# Side-chain changes in an antibody Fv against a Paramecium ferredoxin-type protein

## Sequences and site

Target, a 2Fe-2S ferredoxin-type domain-containing protein from Paramecium: MQRIHNFFRFSKKIRLYVQSEINPQIKLTIDATEGEVLAKELKRHKVPLPFECGFSCSCSTCSVLIANSNDFSNIQIAQPQSQEEINVLTTEGKGGRVRLSCQINVCKELDGVTLLI

Starting Fv: VH: EVQLVESGAEVKKPGSSVKVSCKASGYTFTKHILHWVRQAPGQGLEWMGGIIPKSGKAYYAQKFQGRVTITADESTSTAYMELSSLRSEDTAVYYCARDNGPGGRGLDVWGQGTTVTVSS VL: QSALTQPASVSGSLGQSVTISCTGTSSDIGAGGFVSWYQQHPGKAPNLMIYENNRPSGVSNRFSGSKSGNTASLTISGLQAEDEADYYCSSLLIGVNLVFGGGTKLTVL

This is the structural model for those sequences.
Amino acid sequence: MQRIHNFFRFSKKIRLYVQSEINPQIKLTIDATEGEVLAKELKRHKVPLPFECGFSCSCSTCSVLIANSNDFSNIQIAQPQSQEEINVLTTEGKGGRVRLSCQINVCKELDGVTLLI
Amino acid sequence: EVQLVESGAEVKKPGSSVKVSCKASGYTFTKHILHWVRQAPGQGLEWMGGIIPKSGKAYYAQKFQGRVTITADESTSTAYMELSSLRSEDTAVYYCARDNGPGGRGLDVWGQGTTVTVSS
Amino acid sequence: QSALTQPASVSGSLGQSVTISCTGTSSDIGAGGFVSWYQQHPGKAPNLMIYENNRPSGVSNRFSGSKSGNTASLTISGLQAEDEADYYCSSLLIGVNLVFGGGTKLTVL
Repeated sequence: MQRIHNFFRFSKKIRLYVQSEINPQIKLTIDATEGEVLAKELKRHKVPLPFECGFSCSCSTCSVLIANSNDFSNIQIAQPQSQEEINVLTTEGKGGRVRLSCQINVCKELDGVTLLI
Repeated sequence: EVQLVESGAEVKKPGSSVKVSCKASGYTFTKHILHWVRQAPGQGLEWMGGIIPKSGKAYYAQKFQGRVTITADESTSTAYMELSSLRSEDTAVYYCARDNGPGGRGLDVWGQGTTVTVSS
Repeated sequence: QSALTQPASVSGSLGQSVTISCTGTSSDIGAGGFVSWYQQHPGKAPNLMIYENNRPSGVSNRFSGSKSGNTASLTISGLQAEDEADYYCSSLLIGVNLVFGGGTKLTVL
């Protein structure tokens, strides 16, 4: 999706934060475009995740952990996980407040959210 | 006042089904995940499944997959849990419980429980 | 998998402190799952005491929660007779799916 198209529509930006518990130097503020696939916006902002399956829900390299439990519940209500996403995460041994960012569209429920990588 | 009010006690025969209702009041029904938890006599709490009322998407513990159906009716702010092919070991108190909202993981409001007795 | 392990019983004297453990695996408590704690008196529905390390409104500050690695702990200080109850931990397994521990009976001596 070209940024020129975004400039000609009144795109709303959603501010979110990306941090790593393993690498404390990773602290990013992301102004992500509402309606875009979250994984694509993370990649565009150079978040250091592999994104190996090209956002197709066939790997877990786009996985993010939602730091706050309130935020996680709001995201689950707004954009519930498919069984396909659950199966991928289960196979990869990833539980808890984890989502595949390729399965989330940037939405108002992400405003102010901290994602852990 | 936030409340979950469950339907009354049931006595059932093996092989039949039971459907327990859970009517929510005092909060926005579609803003909370709703769970079903059972407790057999003298036993611990056992998670059965949950539902996101806004989408109707339900999730089930593997143990109950295929026997339990959880639904929600937004217009009446009521959730339902139906358990089929009942056995004596399904004798338990069945609770509905609200996930702490907005967005917590604790179950902050519980129904009073529905006793289901399965006997021949 | 996924039952959380609690001691079957613990005891403490009036005014003392007691800690109840809840041990899971790297796939639940250790995988970023949050832990909640419930108190249940006989014949009553469970009551939420702790979610993660927070107390709901109306829960005494004698109750506190902590988590380290795959283990969560509920600590009850200044034990009172009404604290005698069953205590359950719960964690997020995946998605919206929860798992409960087997429960711990607290006896106040």

The site comprises helical target residues from Ser69 to Ile77, a loop carrying Pro80 and Gln81, a helix presenting Ile86 and Leu89, and the loop around Gly96 and Arg97. VH lies mainly over Asn70, Ile77 and Pro80, VL covers Leu89, Gly96 and Arg97, and both reach Phe72 and Ile86.

Numbering is sequential along each chain, and binder residues are labelled VH or VL. All structures and binding outcomes are computed rather than measured. Each variant is compared with its parent sequence, the best design up to that point.

## The VH loops

VH P102L replaces a CDR-H3 proline that only grazes target Asn70 and Asn74. The variant is predicted to perform far worse than the parent sequence. No reliable pose emerges. Since the proline makes so little contact, its value may lie in restraining the loop backbone.

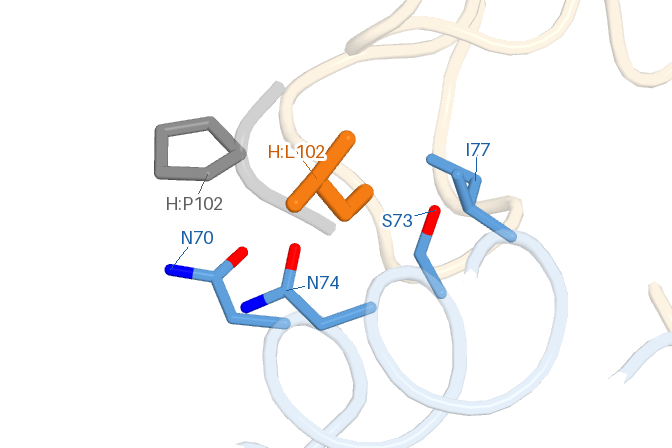
VH P102L is laid onto the parent pose near target Asn70, Ser73, Asn74 and Ile77, with the old side chain gray, the new one orange and target residues blue. In every panel, a dashed line is a polar contact in that particular model; the text goes by what most predictions agree on, which may be fewer bonds.

VH I33S changes a CDR-H1 isoleucine that rests against target Ile77. Binding would probably be severely compromised. The complex cannot be modelled with confidence, plausibly because a small polar serine cannot replace the hydrophobic contact between two isoleucines.

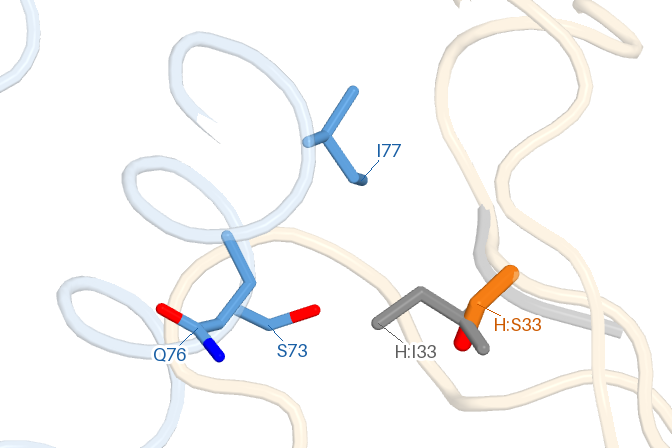
VH I33S is laid onto the parent pose beside target Ser73, Gln76 and Ile77.

VH R105Q exchanges a CDR-H3 arginine lying against target Phe72 for glutamine. The variant is predicted to be a far better binder and becomes the parent sequence. The glutamine only brushes target Ser69 and Ser73, so its contacts do not explain the gain. Removing a long, positively charged side chain may relieve crowding or the cost of burying charge.

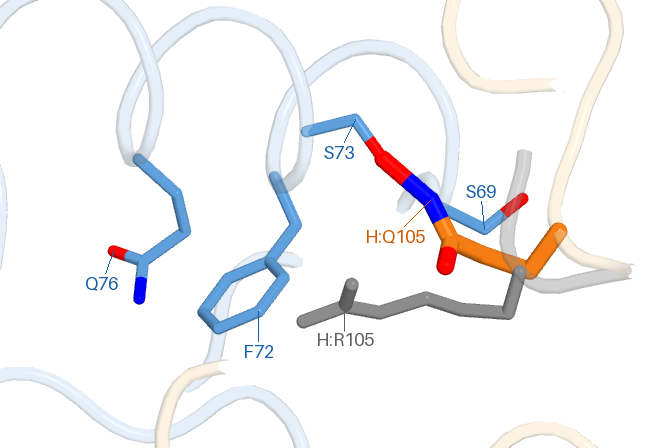
VH R105Q is shown with target Ser69, Phe72, Ser73 and Gln76.

VH I52L alters a CDR-H2 residue in contact with target Ile77 and Pro80. Modelled target engagement is reduced relative to the parent sequence. Leucine keeps both contacts and VL Ile94 gains one with target Thr90, but VH Lys54 loses its contact with target Ile77. Moving the side-chain branch may disturb the local fit.

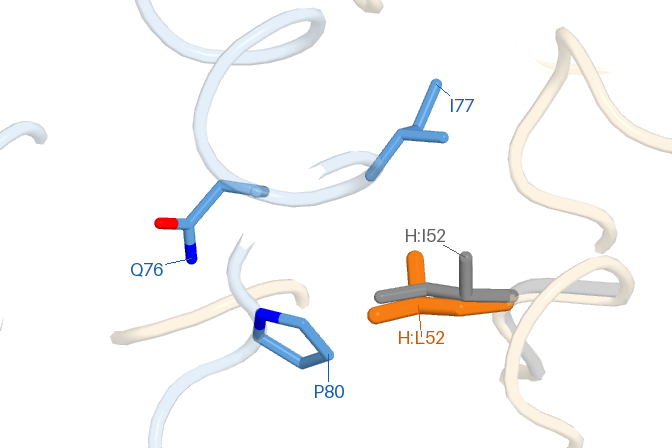
VH I52L is shown with target Gln76, Ile77 and Pro80.

## CDR-L3 and CDR-L2

VL I94F places an aromatic ring where isoleucine meets target Ile86 and Leu89. The variant is expected to perform far worse than the parent sequence. Phenylalanine retains only the Ile86 contact, although the VL Gly95 backbone gains a hydrogen bond to target Gln76. A flat ring probably fits this aliphatic patch less well than a branched chain.

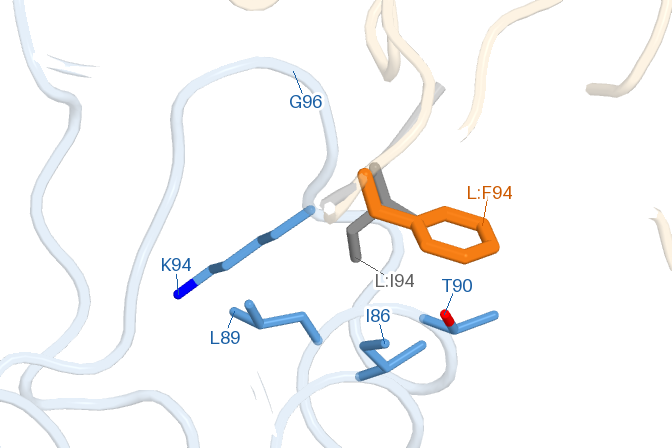
VL I94F is shown with target Ile86, Leu89 and Thr90.

VL E52H replaces a CDR-L2 glutamate that forms a salt bridge with target Arg97 in the starting design and a hydrogen bond to target Ser69 in the current parent. Binding would probably be greatly weakened. No dependable pose is obtained, and histidine may be a poor substitute for a carboxylate near a hydroxyl and a positive charge.

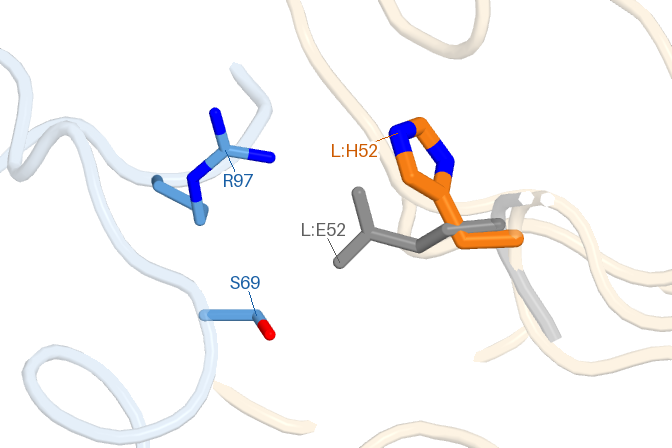
VL E52H is shown with target Ser69 and Arg97.

VL G95R adds a long, charged side chain to a CDR-L3 glycine whose backbone hydrogen-bonds to target Gln81. The variant is predicted to be a far worse binder than the parent sequence. Its placement on the target is uncertain. The position may lack room for arginine or need a backbone conformation that favors glycine.

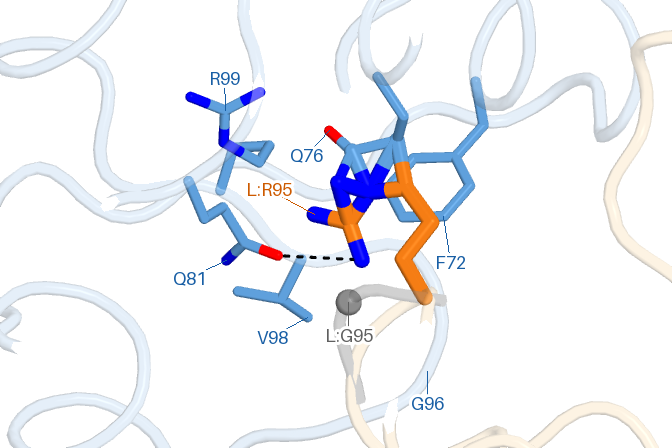
VL G95R is shown with target Phe72, Gln76, Gln81 and Arg99.

## Around the Ser69–Ile77 stretch of the target

VH Q105N shortens the glutamine that lightly contacts target Ser69 and Ser73. Computed engagement is comparable to that of the parent sequence, which is retained. Asparagine makes no persistent contact, supporting the inference that the earlier gain comes mainly from removing arginine.

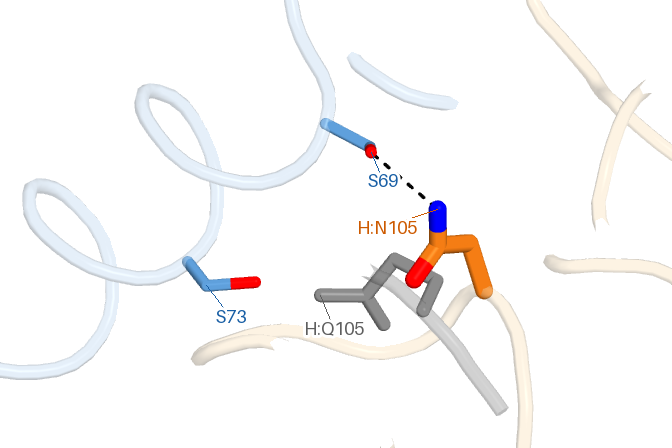
VH Q105N is shown with target Ser69 and Ser73.

VL L92W enlarges a CDR-L3 leucine nestled against target Phe72, Gly96 and Arg97. The variant is predicted to perform far worse than the parent sequence. It yields no convincing pose, probably because the indole is too large for this space.

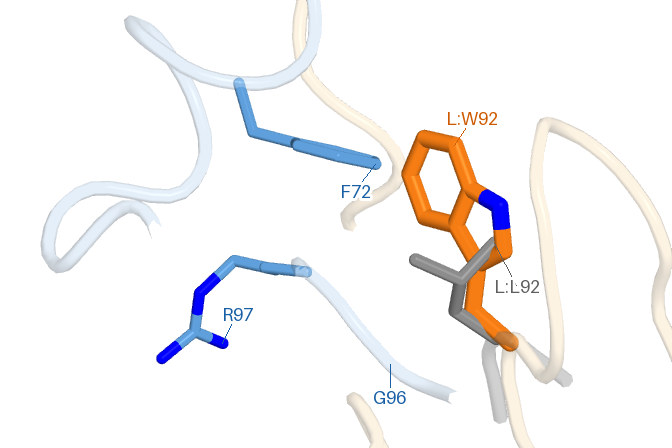
VL L92W is shown with target Phe72, Gly96 and Arg97.

VL L92I replaces the same leucine with its isomer. Binding would probably be severely compromised. Isoleucine still meets target Phe72 and Gly96 but loses Arg97. Together with the tryptophan result, this suggests that the site selects for shape as well as hydrophobicity.

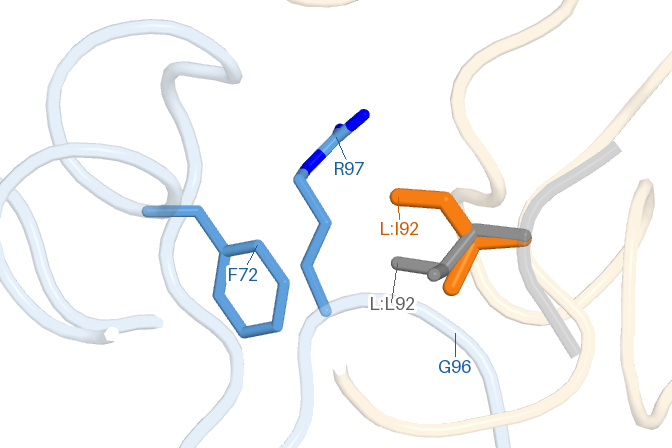
VL L92I is shown with target Phe72, Gly96 and Arg97.

VH T30R changes a CDR-H1 threonine in marginal contact with target Ile77. The variant is expected to be a worse binder than the parent sequence. Arginine finds no stable partner on the target, and the contacts offer little explanation for the decline.

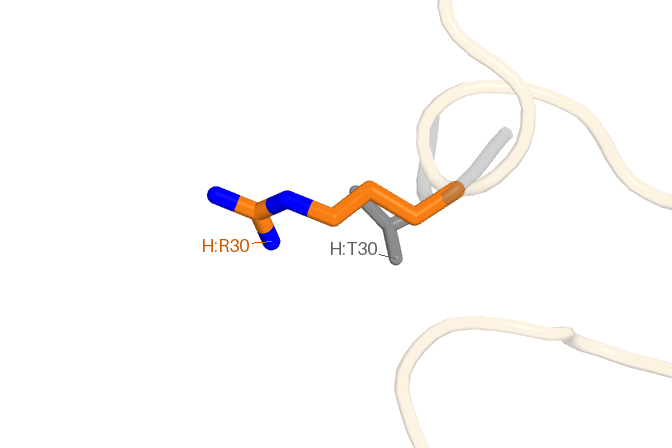
VH T30R is shown with no target residue close enough to be drawn.

## Around target Pro80 and Gln81

VL G95Y substitutes tyrosine for the glycine whose backbone bonds to target Gln81. Modelled engagement is sharply reduced relative to the parent sequence. As with arginine, no reliable pose results. The similar effect of two chemically different large residues points to crowding or backbone geometry more than charge.

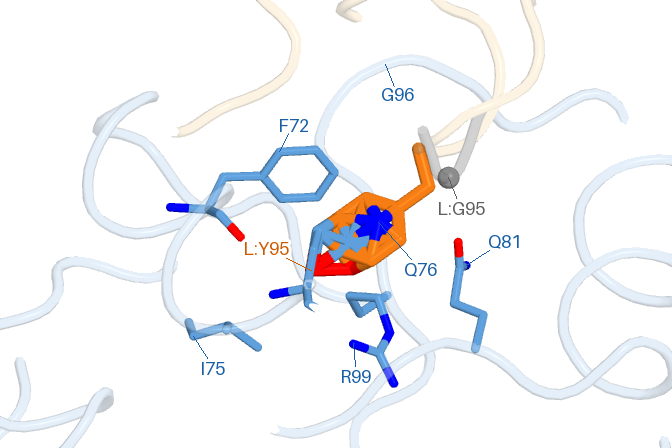
VL G95Y is shown with target Phe72, Ile75, Gln76 and Gln81.

VH K57T replaces a CDR-H2 lysine that leans on target Pro80. The variant is predicted to perform better than the parent sequence, and the change is carried forward. Threonine preserves the proline contact, perhaps at a lower cost than holding a flexible, charged lysine in place.

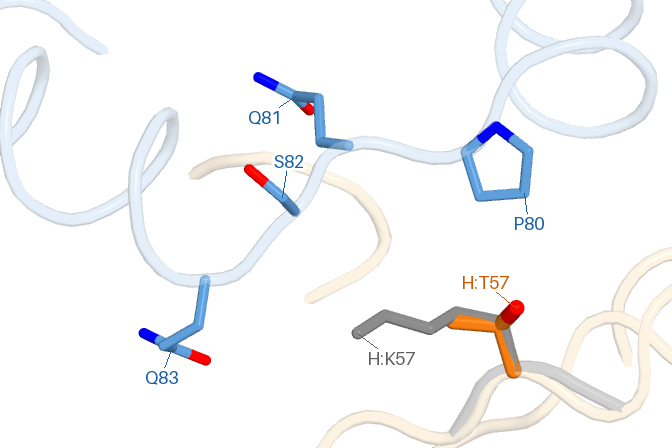
VH K57T is shown with target Pro80, Gln81, Ser82 and Gln83.

## CDR-L1 and CDR-L2

VL D28N neutralizes a CDR-L1 aspartate that has no lasting target contact. Binding would probably be essentially unchanged, and the parent sequence is kept. Asparagine likewise stays clear of the target. The VL Ala31 backbone gains a hydrogen bond to target Arg97, without evident benefit.

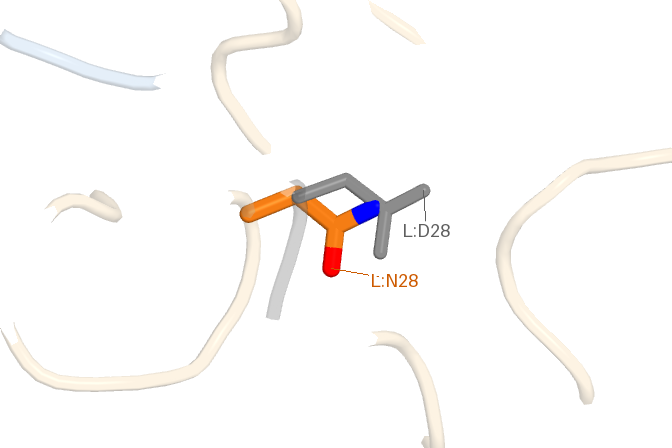
VL D28N is shown with no target residue close enough to be drawn.

VL E52F puts phenylalanine in place of the glutamate that hydrogen-bonds to target Ser69. The variant is predicted to be a far worse binder than the parent sequence. The ring lies against Ser69 without that bond, while VL Ser27 gains a hydrogen bond to the backbone of target Gly93. As with histidine, loss of the carboxylate or the bulk of a ring may be responsible.

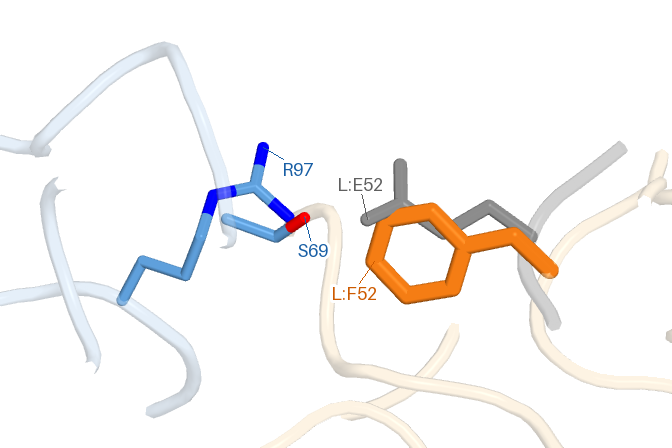
VL E52F is shown with target Ser69 and Arg97.

## The whole interface

The best design carries VH K57T/R105Q: VH: EVQLVESGAEVKKPGSSVKVSCKASGYTFTKHILHWVRQAPGQGLEWMGGIIPKSGTAYYAQKFQGRVTITADESTSTAYMELSSLRSEDTAVYYCARDNGPGGQGLDVWGQGTTVTVSS VL: QSALTQPASVSGSLGQSVTISCTGTSSDIGAGGFVSWYQQHPGKAPNLMIYENNRPSGVSNRFSGSKSGNTASLTISGLQAEDEADYYCSSLLIGVNLVFGGGTKLTVL

It is predicted to bind far better than the starting Fv, and its interface is modelled with moderate confidence. In this model, VH Gln105 rests against target Ser69 and VH Asn100 hydrogen-bonds to target Asn70.

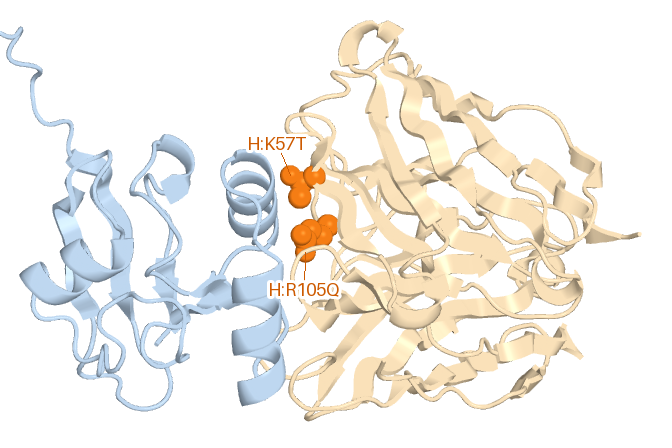
The final complex is shown with the target pale blue, the binder pale orange and the side chains of VH K57T/R105Q as orange spheres.

The predictions favor closely fitted aliphatic side chains at the core: VH Ile33 and Ile52 on the target's Ile77–Pro80 surface, VL Leu92 against target Phe72, Gly96 and Arg97, and VL Ile94 on target Ile86 and Leu89. They also favor VL Glu52 as the polar partner of target Ser69, and retention of VH Pro102 and VL Gly95, probably for loop shape or space. Hydrogen bonds from VH Tyr59 to the target Gln81 backbone, and between the backbones of VL Leu93 and target Gly96, appear in both the starting and final models, although neither binder position is varied.

Smaller, neutral polar residues are preferred over the original basic ones at VH 105 (glutamine or asparagine) and VH 57 (threonine). The predictions disfavor arginine at VH 30, serine at VH 33, large residues at VL 95, and aromatic rings at VL 52, 92 and 94. Even exchanging leucine and isoleucine at VH 52 or VL 92 is expected to weaken binding.